# Side-chain swaps in a minibinder against the Clp R domain of rice ClpD2

Target, the Clp R domain of the chloroplastic chaperone ClpD2 from Oryza sativa subsp. japonica: AVVFSQREARGMGDETVAPHHLLLGLVAEDRSPLGFLASGVRVERAREACRAAVGKEGLAQAPVGLATDVPFSGASKRVFEAAVEFSRNMGCNFISPEHIALGLFNLNDPTTNNVLKSLGVDSSQLAKQALTRVQGE

Starting design, a 71-residue minibinder: SPRALRIALALRDQLIIHRGLAESTRSDHRAQLAASSSRRERRRLRRDHRRKMRGLNAFFEKMERDIRALQ

This is the structural model for those sequences.
């Protein structure tokens, strides 16, 4: 998930990985039958929604060269801190994309919320799916 | 194999997250020191920073061991 998030930030020409790039990474990583925690949303639609939310509609994707690490924004660091706590509290031995998703939704980031609203998905339902995968799958 | 790929991607994500959180923590610490006006406050900040870094590193080091054990 994180590798895809850095790719998305570079593709938008951004200097940091923000929570909405983490969202795109989660969408790209989700290989479940419907995708993106069972909502059916695919990365192409989510990317368009993100670009609209930040005023970059129609912007061509910047060339993605050899990776120079794009640093995390302060908000994204808080997402990862929450994801660490979710993983720890659930007794998991690594941080999964589901833990990152829970951390993202827990942050309540305005841009991410706007993107989810424009995609017609409910973050509480996505969180339920993430919990189900961690605890029951 | 699909399992080996999932483990490799998980390990890569963990390393990137660990690096990013460590750098963020160091950056916050530098800002706190720069804003500090007293020797006593700077000493407290350094102590708190060491504790936070130890906890962060211990968590990710254990996680790396656990992921490698799945192989």
């Amino acid at each position: 998930a994180v590798v895809f998030s850095q790719r998305e930030a570079r593709g938008m020409g951004d200097e940091t990985v923000a929570p909405h790039h983490l969202l795109l990474g989660l969408v790209a990583e989700d290989r479940s039958p419907l995708g993106f925690l069972a909502s059916g949303v695919r990365v192409e639609r989510a990317r368009e929604a993100c670009r609209a939310a930040v005023g970059k509609e129609g912007l061509a994707q910047a060339p993605v060269g050899l990776a120079t690490d794009v640093p995390f924004s302060g908000a994204s660091k808080r997402v990862f801190e929450a994801a660490v706590e979710f993983s720890r509290n659930m007794g998991c031995n690594f941080i999964s994309p589901e833990h990152i998703a829970l951390g993202l939704f827990n942050l309540n980031d305005p841009t991410t919320n706007n993107v989810l609203k424009s995609l017609g998905v409910d973050s509480s339902q996505l969180a339920k799916q993430a919990l189900t995968r961690v605890q029951g799958e | 194999s699909p399992r080996a790929l999932r483990i490799a991607l998980a390990l890569r994500d963990q390393l990137i997250i660990h690096r990013g959180l460590a750098e963020s923590t160091r950056s916050d610490h530098r800002a706190q020191l720069a804003a500090s006006s007293s020797r006593r406050e700077r000493r407290r900040l350094r102590r708190d920073h060491r504790r936070k870094m130890r906890g962060l590193n211990a968590f990710f080091e254990k996680m790396e061991r656990d992921i490698r054990a799945l192989q």

The site on the target includes the start of the chain (A1 to F4), a helical face bearing K77, F80, V84 and R88, and a loop bearing N93, F94 and I95. It offers hydrophobic side chains alongside accessible backbone. Binder helix 1 reaches all three regions, while helix 2 lies against V84, R88 and the loop.

All structures and binding effects described here are predicted by computation, and none is measured experimentally. Each mutant is made from the best design so far, the incumbent, and compared with it.

(1) I17V ranks lower than the starting design. In binder helix 1, I17 rests against target V2, F80 and I95, linking the three regions of the site. Valine is one carbon smaller and may fill this hydrophobic space less well, although the mutant has no reliable pose to confirm it.

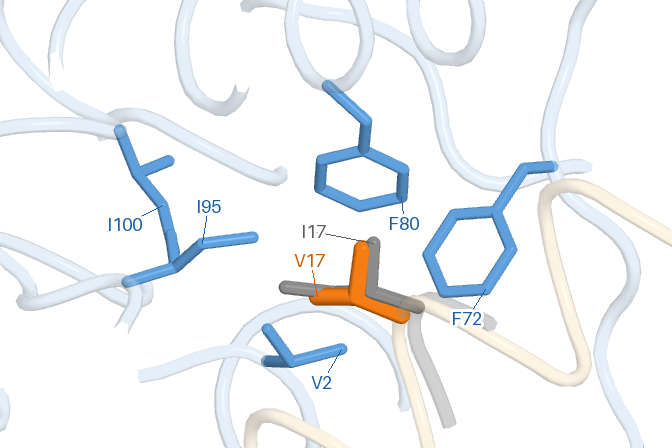
I17V, with the old side chain in gray, the new one in orange and target V2, F72, F80, I95 and I100 in blue. The close-ups each come from a single predicted structure, whose polar contacts are dashed; some don't hold up in repeat predictions, and the text doesn't count them.

(2) D13V is inferior by the score. D13, in binder helix 1, hydrogen bonds to the backbone of target A1 and V2 and also lies against V2. The mutant cannot be placed with confidence, but a valine side chain forms no hydrogen bonds, which is a likely cause of the decline.

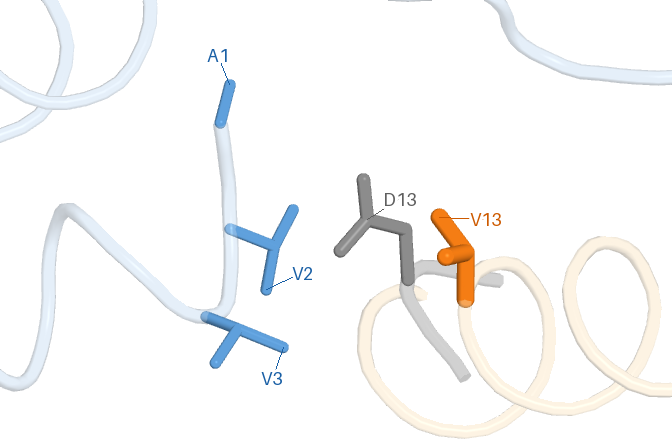
D13V beside target A1, V2 and V3.

(3) I17L ranks below the incumbent. Leucine matches isoleucine in size and hydrophobicity but branches one carbon farther from the backbone, suggesting that the space between target V2, F80 and I95 selects for shape as well. The mutant's binding geometry is too uncertain to assign new contacts.

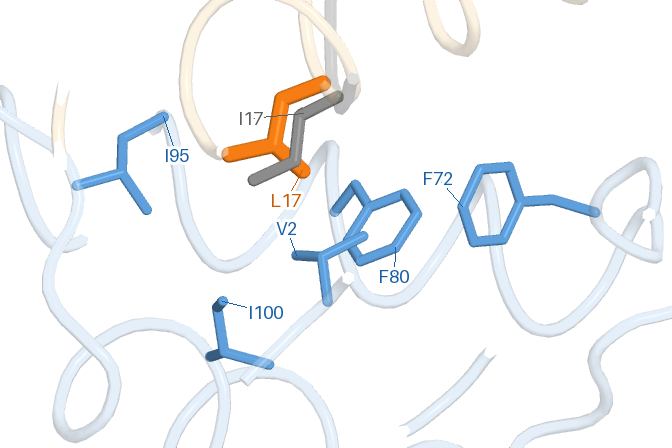
I17L among target V2, F72, F80, I95 and I100.

(4) With I17Y, the design ranks far lower. No dependable pose emerges, and a large ring with a polar hydroxyl is probably hard to accommodate against target V2, F80 and I95. Isoleucine stays, having outranked a smaller residue, an isomer and a larger residue.

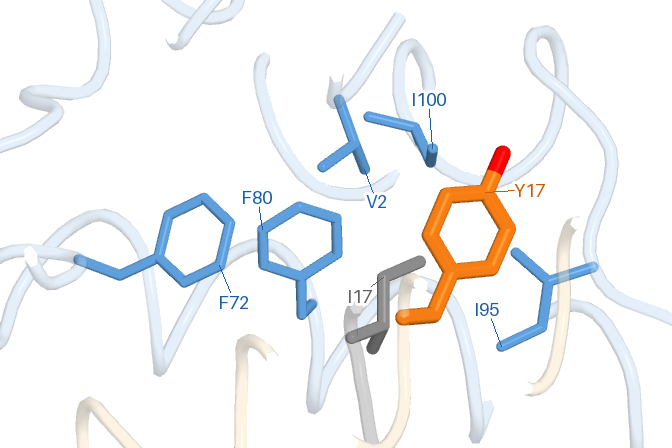
I17Y among target V2, F72, F80, I95 and I100.

(5) F60L ranks about level with the incumbent. F60 in binder helix 2 touches target V84 and I95, whereas leucine makes no consistent contact and the binder shifts position. Binder L9 gains target F4, binder I17 gains target I100, and binder D13 adds a hydrogen bond to the backbone of target V3. In exchange, binder R19 loses its salt bridge to target D69, and binder L21 and F59 leave target K77 and V84, respectively. These changes may offset one another, and the swap is not kept.

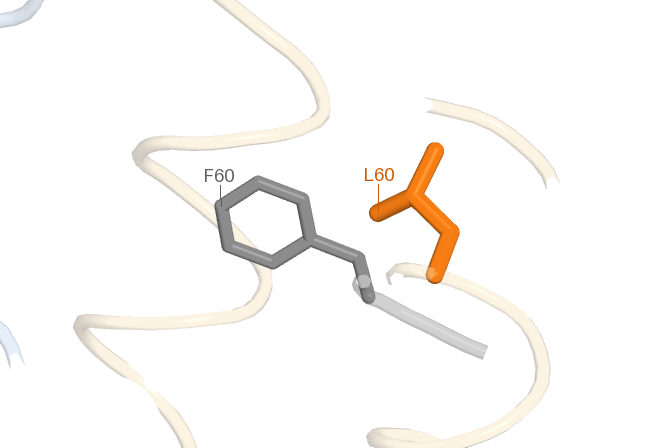
F60L with the old binder laid onto the new pose and no target residue near enough to draw.

(6) F59W leaves the ranking essentially unchanged. In binder helix 2, F59 contacts target V84, R88 and I95, and tryptophan retains V84 and R88. Binder D13 gains a hydrogen bond to the backbone of target V3, while binder F60 loses target V84. The larger ring appears tolerated without benefit, so the starting design remains the incumbent.

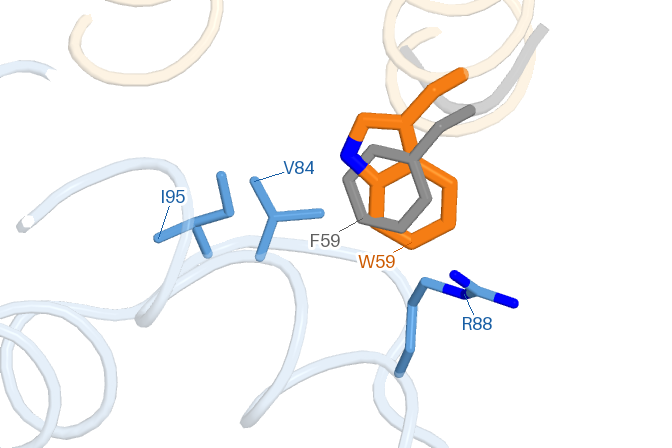
F59W with target V84, R88 and I95.

(7) M63N ranks far higher and becomes the incumbent. M63, in binder helix 2, lies across target N93, F94 and I95, while asparagine touches only F94. Reduced contact does not in itself explain the gain. One possibility is that the long methionine crowds the target loop, and a shorter, polar residue lets the helix settle beside it.

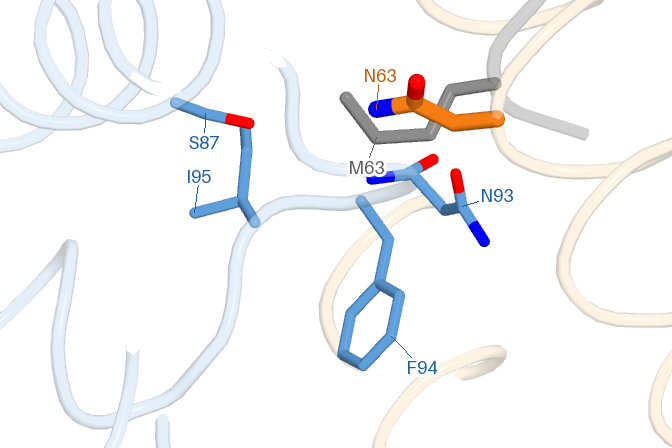
M63N near target S87, N93, F94 and I95.

(8) F59E is far inferior to the M63N incumbent by the score. It removes the ring that covers target V84, R88 and I95, and the binder's placement becomes uncertain. Glutamate could in principle pair with R88, but the result suggests that a nearby opposite charge cannot make up for lost aromatic packing.

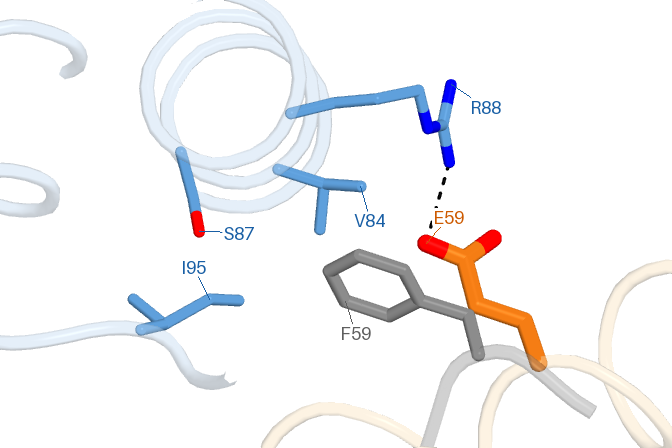
F59E with target V84, S87, R88 and I95.

(9) D13N ranks far lower. In the incumbent, binder D13 hydrogen bonds to the backbone of target A1, V2 and V3, despite lying near the negatively charged target E29. Asparagine keeps the V3 bond and still touches V2, but loses the bonds to A1 and V2. Elsewhere the binder gains contacts with target I100, E81 and R78 and loses the salt bridge to target D69. Aspartate can accept hydrogen bonds through both side-chain oxygens, which seems to matter more than relief from repulsion by E29.

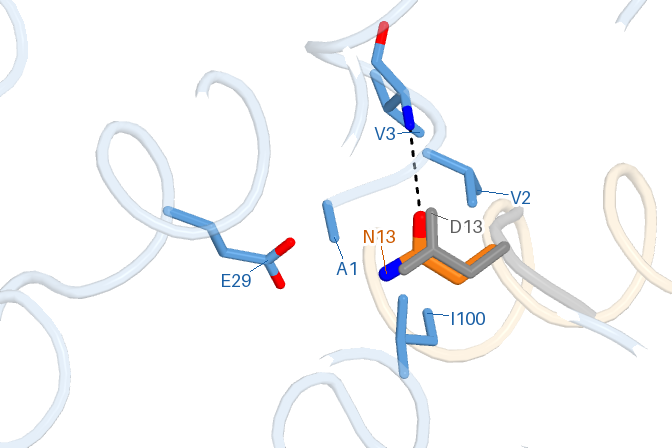
D13N with target A1, V2, V3, E29 and I100.

(10) The D13E mutant is inferior by the score. Glutamate retains the charge and remains near target E29, but bonds only to the backbone of target A1. Binder R12 and I16 lose target V3, and binder A10 loses target F94, although binder N63 gains packing and a backbone hydrogen bond at target N93. The extra methylene probably puts the carboxylate out of register with the target backbone.

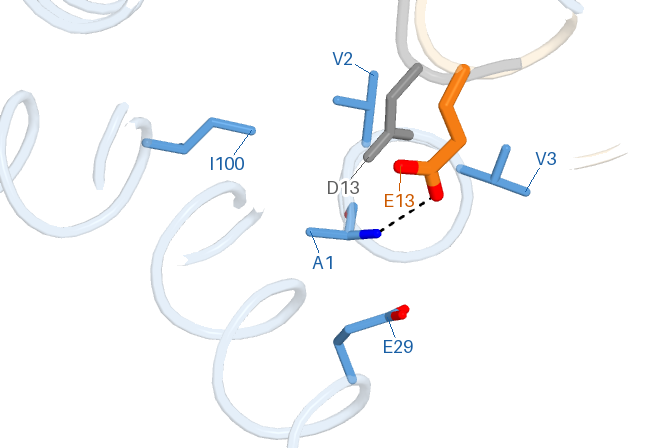
D13E with target A1, V2, V3, E29 and I100.

(11) Q14Y ranks far below the incumbent. Q14, in binder helix 1, fits against target F94 and I95 and hydrogen bonds to the I95 backbone. The mutant yields no trustworthy pose. A rigid tyrosine ring presumably cannot reproduce the bond made by the slimmer, flexible glutamine, even though its neighbors on the target are hydrophobic.

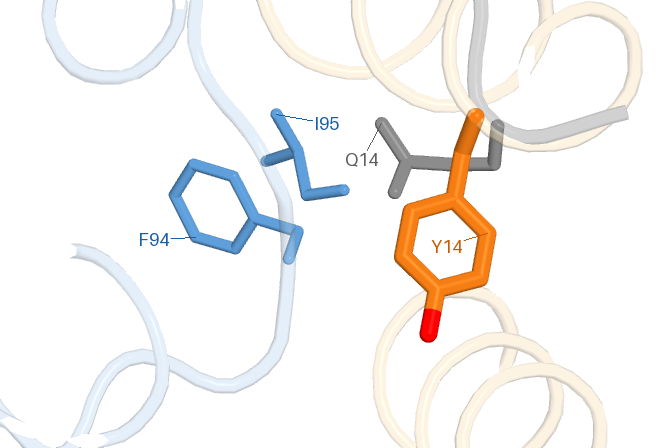
Q14Y beside target F94 and I95.

(12) F59Y is superior by the score, making F59Y/M63N the incumbent. Tyrosine keeps target V84 and R88 but no longer touches I95. The salt bridge from binder R19 to target D69 is also lost, as is the packing of binder D66 against target N93. These losses do not account for the improvement. A ring with a polar tip may suit a surface shared by valine and arginine, though no new hydrogen bond is modelled.

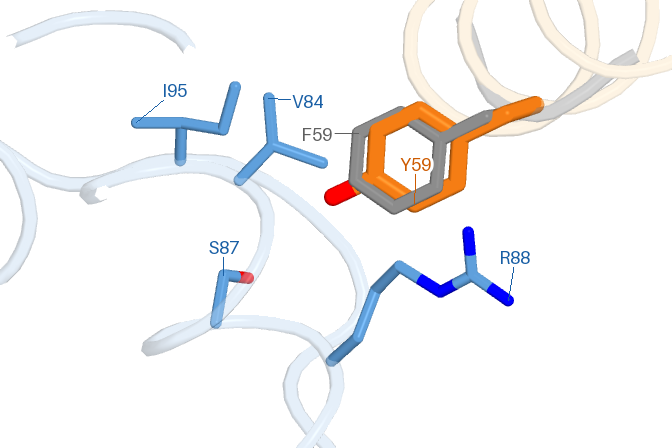
F59Y with target V84, S87, R88 and I95.

(13) D13Y ranks far lower. Tyrosine lies against target V2 and extends to I95, S96, P97 and I100, but of the aspartate's backbone partners it keeps only target A1. Binder L9 loses target F4 and E29, binder A10 loses target F94, and binder D28 approaches the like-charged target E81. The added packing, including that of binder N63 and D66 against target N93, apparently cannot replace the fit of a short carboxylate.

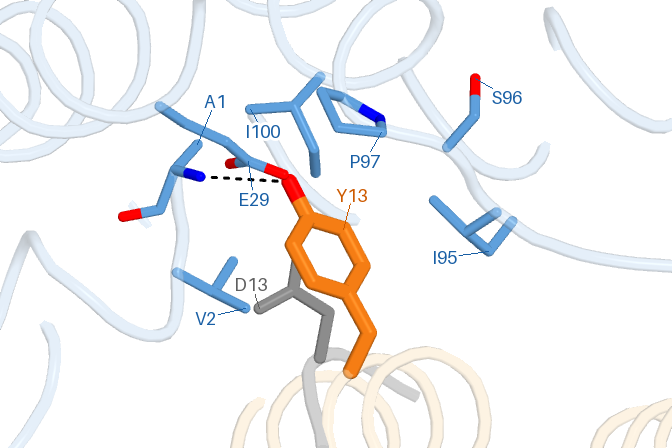
D13Y with target A1, V2, E29, I95, S96, P97 and I100.

(14) By the score, Y59W is inferior to the incumbent. Tryptophan holds target V84 and R88 and adds I95, so lost contact is not the explanation. The order agrees with the earlier mutants, in which tryptophan roughly matches phenylalanine and tyrosine outranks it. Reaching I95 from this position does not track with rank, and Y59 stays.

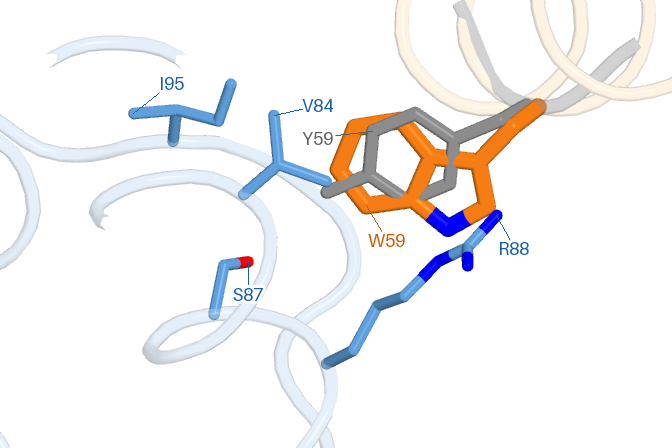
Y59W with target V84, S87, R88 and I95.

(15) D66N ranks higher and is carried forward. D66, in binder helix 2, only grazes target N93, whereas asparagine sits against it and hydrogen bonds to its backbone. Target F94 gains binder L70 and loses binder A10. Unlike a carboxylate, an amide can donate a hydrogen bond, which plausibly helps seat the end of helix 2 on the loop.

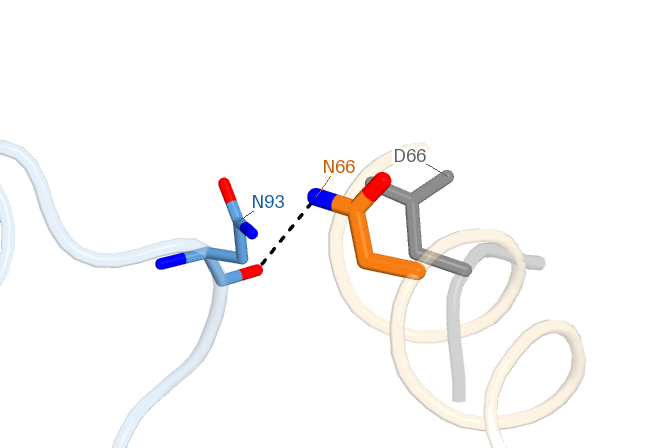
D66N beside target N93.

(16) L9Y ranks on a par with the incumbent and is not retained. In binder helix 1, L9 touches target F4 and E29, while tyrosine touches only F4, and binder A10 regains target F94. Either side chain seems adequate to cover F4.

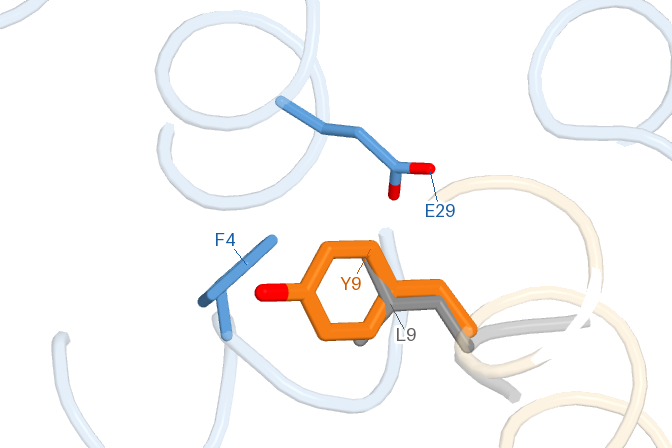
L9Y beside target F4 and E29.

The best design overall is F59Y/M63N/D66N, which ranks far higher than the starting design and has a confidently predicted interface.

Final sequence: SPRALRIALALRDQLIIHRGLAESTRSDHRAQLAASSSRRERRRLRRDHRRKMRGLNAYFEKNERNIRALQ

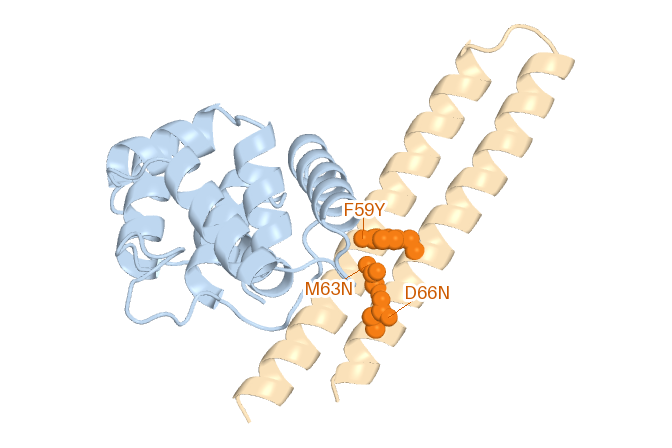
The final complex, with the target in pale blue, the binder in pale orange and the F59Y/M63N/D66N side chains as orange spheres.

For this target, the predictions favor a closely fitted helix 1. Binder position 13 calls for aspartate to engage the backbone of target A1, V2 and V3, even with target E29 nearby. Glutamine at 14 supplies a bond to the backbone of target I95, and isoleucine at 17 fits among target V2, F80, I95 and I100. The swaps to avoid are neutral or longer residues at 13, tyrosine at 14, and changes of size or branching at 17.

On helix 2, predicted binding benefits from an aromatic residue at 59 against target V84 and R88, with tyrosine the best tried and glutamate strongly disfavored. Beside target N93 and F94, short neutral amides are preferred: asparagine over methionine at 63, and over aspartate at 66. Binder positions 9 and 60 each tolerate the one alternative tried. Across the site, the predictions reward matching shape and well-placed hydrogen bonds to the target backbone more consistently than added bulk.